Designing a minibinder for a CarD-like protein

The target is a CarD-like/TRCF RNAP-interacting domain-containing protein from Eubacteriales.

Target sequence: MYQIGDYVVYGGSGVCQVMGVGTPASSACDRRRDYYTLHPLAGTETIYVPVDTRVSMRPVLTRREADALILQLPALSECPVYTKNPQLRSHAYQASFHANDSAELARLLKTIHHKDSDARKAGRQPGKADERFRKRAEELLYEELSVALGIPQDSVPQYIHQKLKAAGRS

Starting binder sequence: MSRRRRRRLRRILRRLRRRLARIARRFDEDVDVVERLEISGDRVVLHVIIEFPDGEMVYIELDEPLPE

Every structure and effect described here comes from comparing computer predictions, and none has been measured.

1. What happens on changing the binder's arginine 26 to leucine and tyrosine 59 to phenylalanine? Predicted stability stays about the same. Leu26 keeps touching target Gly12, reaches Phe97 and removes a positive charge near Arg136, though binder Arg22 now approaches that residue. Phe59 gives up a hydrogen bond to the backbone of target Ala28. Neither substitution is kept.

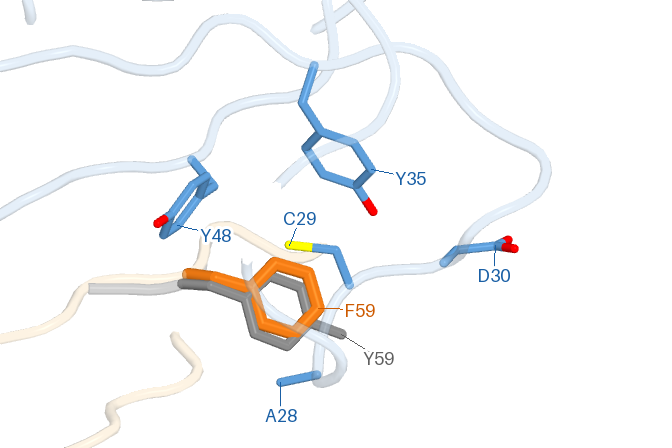
Tyrosine 59 to phenylalanine near target Ala28, Cys29, Tyr35 and Tyr48, with the old side chain gray, the new one orange and target residues blue. The close-ups each come from a single predicted structure, whose polar contacts are dashed; the text goes by what most predictions agree on, which may be fewer bonds.

2. What does tyrosine 59 to phenylalanine do alone? It is predicted to stabilize the complex and is carried forward. The ring, on the binder's third strand, still lies against target Ala28, Cys29, Tyr35 and Tyr48, and the backbone still bonds to Tyr48. The lost hydroxyl's bond to Ala28 may not have repaid the cost of shedding water.

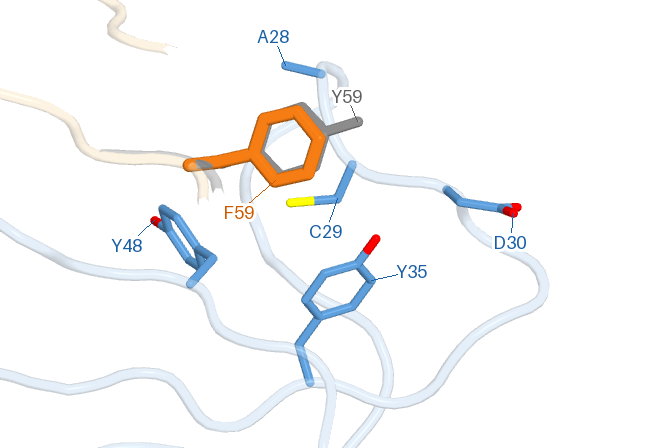
Tyrosine 59 to phenylalanine beside target Ala28, Cys29, Tyr35 and Tyr48.

3. How does isoleucine 23 to methionine fare in the binder's helix? It is predicted to destabilize the complex, so Ile23 stays. Isoleucine rests against target Glu45, whereas methionine meets Gly12, and neighboring binder arginines change partners. The shorter, branched side chain probably fits better beside Glu45.

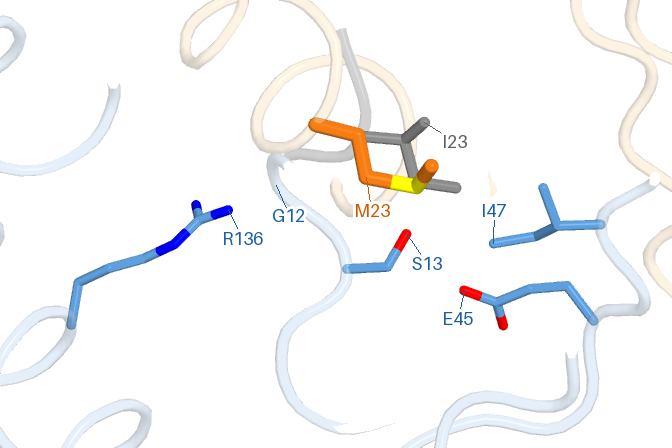
Isoleucine 23 to methionine near target Gly12 and Glu45, with the old binder overlaid on the new pose.

4. What about phenylalanine 27 to leucine with methionine 57 to leucine? The pair destabilizes the modelled complex and is dropped. Loop residue Phe27 grazes target Tyr10 and Ser13, but leucine makes no lasting contact. Position 57 stays marginal to target Pro50, while binder Arg26 loses target Gly12 and Glu45. The ring may support this region, though neither substitution is tested alone.

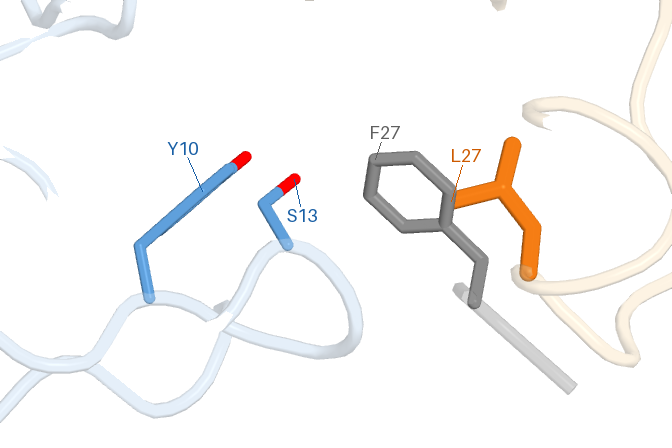
Phenylalanine 27 to leucine near target Tyr10 and Ser13.

5. What follows from aspartate 28 to proline and isoleucine 60 to valine? Together they are predicted to stabilize the complex, and both join the best design so far. Asp28 only brushes target Gln94, whereas Pro28 sits against His98 and may stiffen the loop. Val60 preserves the strand's contacts with target Glu45 and Ile47. Either could account for the gain.

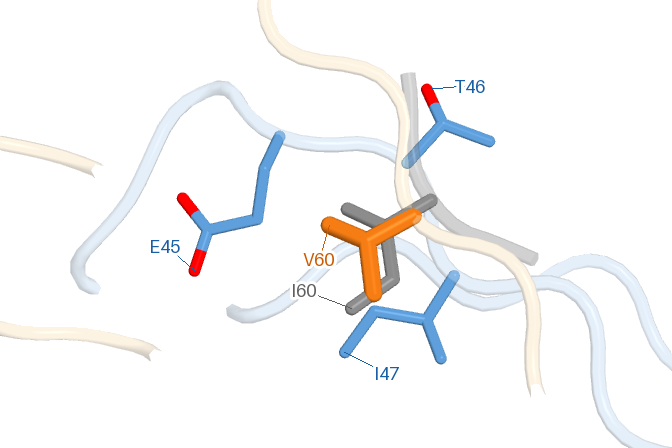
Isoleucine 60 to valine beside target Glu45, Thr46 and Ile47.

6. How does the binder respond to arginine 19 to isoleucine and phenylalanine 59 to leucine? The prediction is a destabilized complex, and both are discarded. Ile19 cannot make arginine's hydrogen bond to target Thr44, and the smaller Leu59 no longer reaches Tyr35. Either loss could matter.

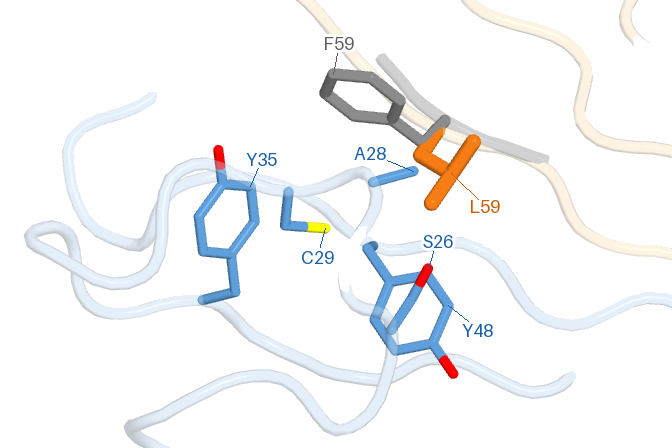
Phenylalanine 59 to leucine among target Ala28, Cys29, Tyr35 and Tyr48.

7. What is the effect of glutamate 61 to valine? This substitution is predicted to stabilize the complex and is kept. A hydrogen bond to target Ser26 disappears, but the backbone bond to Thr46 and the contact with Tyr48 remain. Valine favors strands and may make a better nonpolar neighbor for that ring.

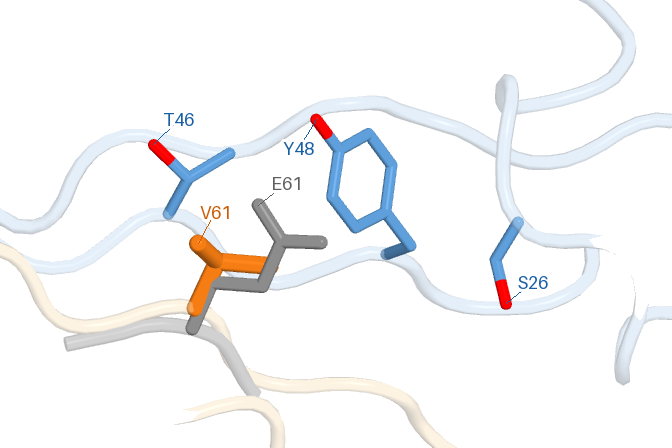
Glutamate 61 to valine beside target Ser26, Thr46 and Tyr48.

8. What does arginine 26 to glycine do? It destabilizes the predicted complex, so arginine remains. Although close to the like-charged target Arg136, Arg26 covers Gly12 and Ser13 and forms a salt bridge with Glu45. Glycine trades these for a backbone hydrogen bond to His98, which seems too little, and may also loosen the helix.

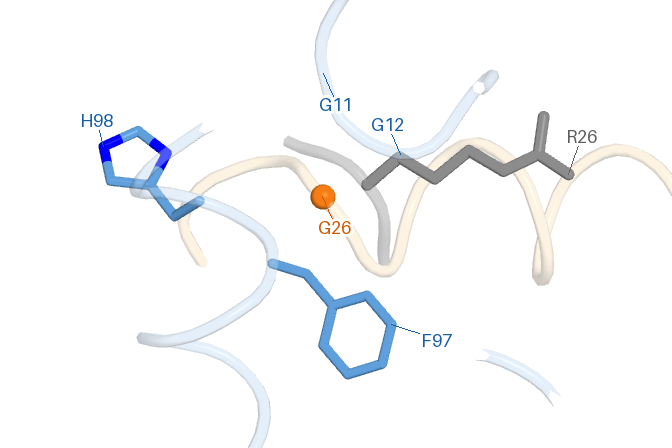
Arginine 26 to glycine near target Gly12, Phe97 and His98, with the old binder overlaid on the new pose.

9. And glutamate 56 to alanine? This is predicted to destabilize the complex greatly and is rejected. Glu56 hydrogen-bonds to target Thr53 and the backbone of Arg54. Alanine can do neither, and the binder shifts position, suggesting that the glutamate anchors this end of the third strand.

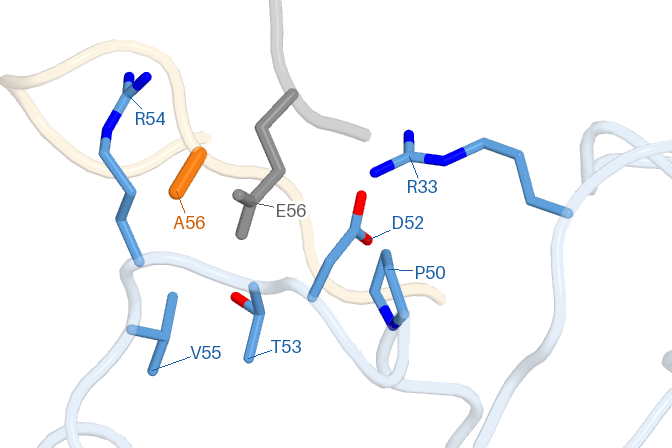
Glutamate 56 to alanine beside target Thr53, Arg54 and Val55.

10. What comes of glutamate 35 to alanine? Predicted stability is essentially unchanged, and the best design so far keeps glutamate. Neither side chain, on the binder's first strand, makes lasting contact with the target.

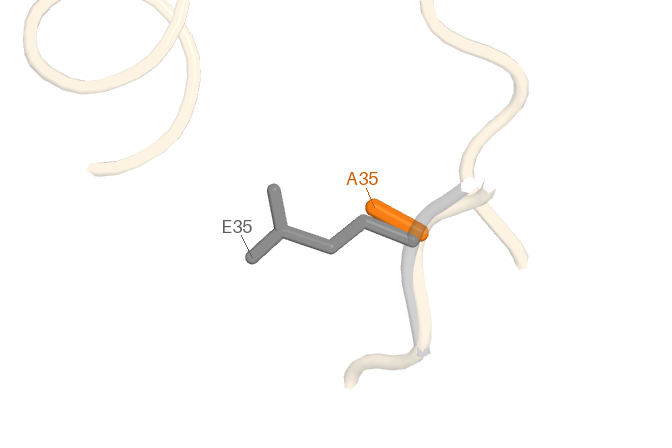
Glutamate 35 to alanine, with no target residue near enough to draw.

11. What if this step combines isoleucine 23 to serine, phenylalanine 59 to methionine and valine 60 to tyrosine? The modelled complex is strongly destabilized, and none is kept. Ser23 hydrogen-bonds to target Glu45, Met59 gains Ser26 but loses Ala28 and Tyr35, and Tyr60 retains Ile47 but loses Glu45. The binder moves, perhaps because the strand fits less well, but no single substitution can be blamed.

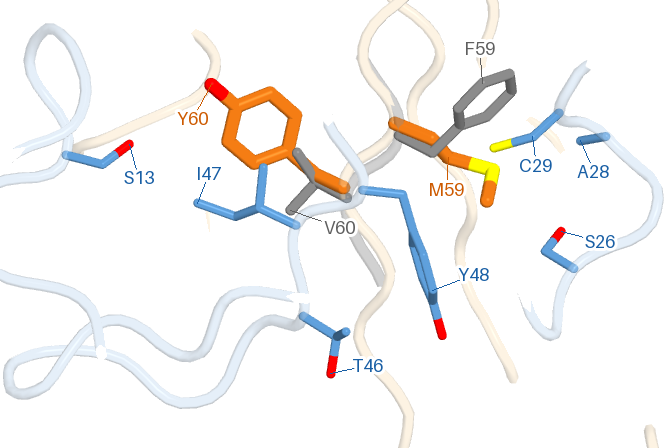
Phenylalanine 59 to methionine and valine 60 to tyrosine near target Cys29, Ile47 and Tyr48.

12. What happens with phenylalanine 59 to tyrosine at this stage? The reversal is predicted to destabilize the complex, so Phe59 stays. Tyrosine touches the same target residues, this time without a hydrogen bond to Ala28. As in step 2, the hydroxyl appears to be a burden here.

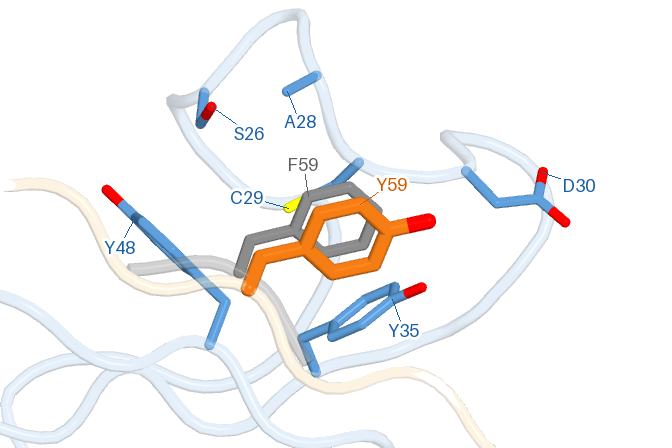
Phenylalanine 59 to tyrosine among target Ala28, Cys29, Tyr35 and Tyr48.

13. How do arginine 26 to asparagine, aspartate 54 to serine and methionine 57 to lysine fare together? They are predicted to stabilize the complex and are all carried forward. Asn26 loses the salt bridge to target Glu45 but still covers Gly12 and Ser13, bonds backbone to backbone with Gly12, and replaces repulsion from Arg136 with a hydrogen bond. Ser54 gives up a salt bridge to target Arg54, and Lys57 only skims Pro50. Binder Glu29 gains a hydrogen bond to target His91. Asn26 is a plausible source of the gain, but this step does not isolate it.

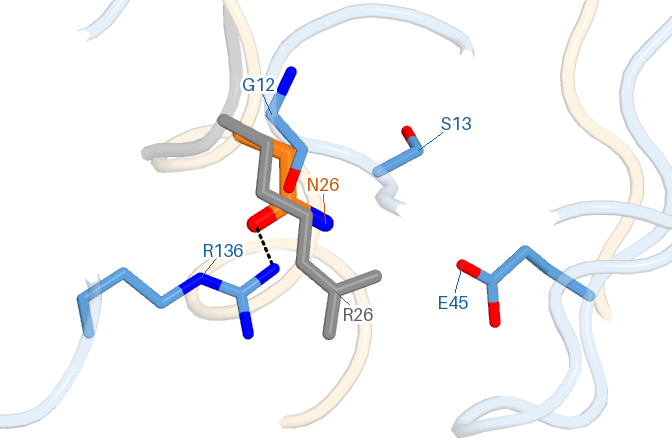
Arginine 26 to asparagine beside target Gly12, Ser13, Glu45 and Arg136.

14. What about leucine 62 to isoleucine? It leaves predicted stability much as it was and is not adopted. Both isomers lie against target Glu45, and binder Glu29 loses its bond to target His91 at little apparent cost.

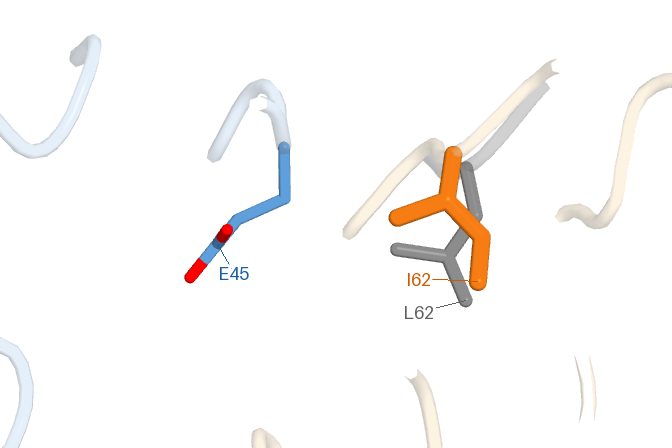
Leucine 62 to isoleucine beside target Glu45.

15. What does asparagine 26 to serine do? The complex is predicted to be destabilized, so Asn26 is retained. Serine hydrogen-bonds to the backbone of target Gly12 but loses Ser13 and Arg136. It is probably too short to span this patch.

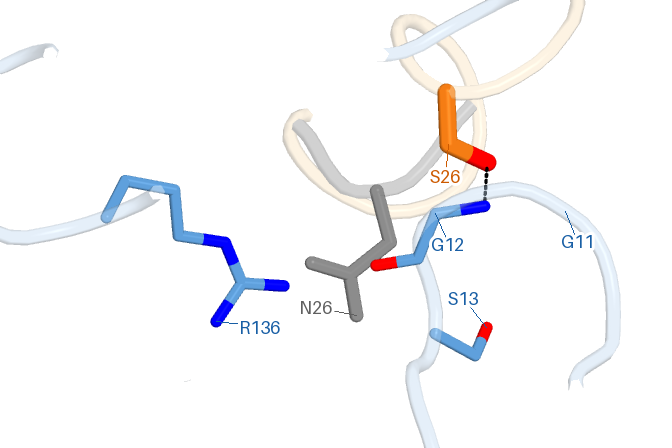
Asparagine 26 to serine near target Gly12, Ser13 and Arg136.

16. What results from phenylalanine 27 to lysine, valine 58 to threonine and phenylalanine 59 to leucine? They are predicted to destabilize the complex substantially and are discarded. Lys27 abandons target Tyr10, and Leu59 again misses Tyr35. Thr58 hydrogen-bonds to Tyr10, which valine only grazed. Losing the aromatic rings may explain the decline, though the effects cannot be separated.

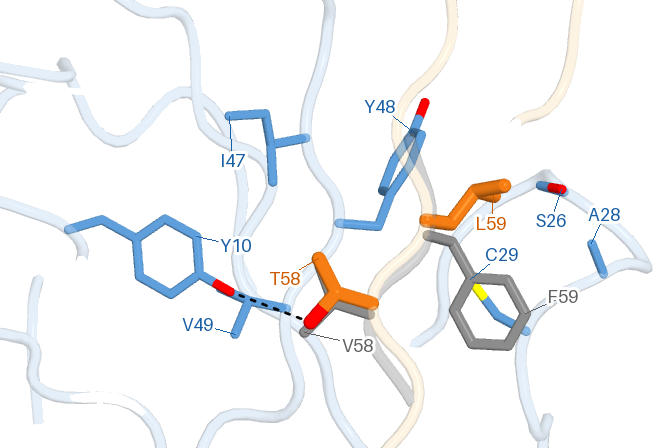
Valine 58 to threonine and phenylalanine 59 to leucine near target Tyr10, Cys29 and Tyr48.

The best design overall comes from step 13 and is predicted to form a far more stable complex than the starting binder, with a confidently modelled interface.

Final binder sequence: MSRRRRRRLRRILRRLRRRLARIARNFPEDVDVVERLEISGDRVVLHVIIEFPSGEKVFVVLDEPLPE

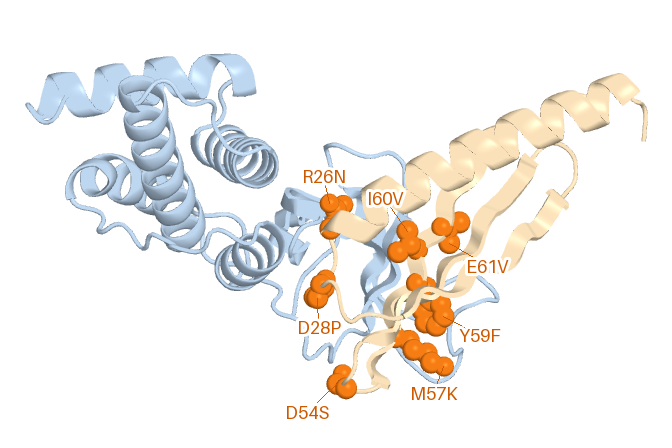
The whole final complex, with the target pale blue, the binder pale orange and side chains that differ from the start as orange spheres.

The predictions favor a binder strand whose backbone pairs with target Thr46 and Tyr48. It carries Glu56 to bond with target Thr53 and Arg54, Phe59 to reach Ala28, Cys29, Tyr35 and Tyr48, and compact nonpolar side chains at 60 to 62, with valine preferred to glutamate at 61. In the helix they favor Ile23 against target Glu45 and Asn26 spanning Gly12, Ser13 and Arg136. Combined substitutions give weaker support for keeping Arg19 by target Thr44 and Phe27 by Tyr10.

Above all, the predictions discourage cutting Glu56 back to alanine. They also disfavor methionine at 23, glycine or serine at 26 and tyrosine at 59, and every combination that removes the ring at 59 fares worse.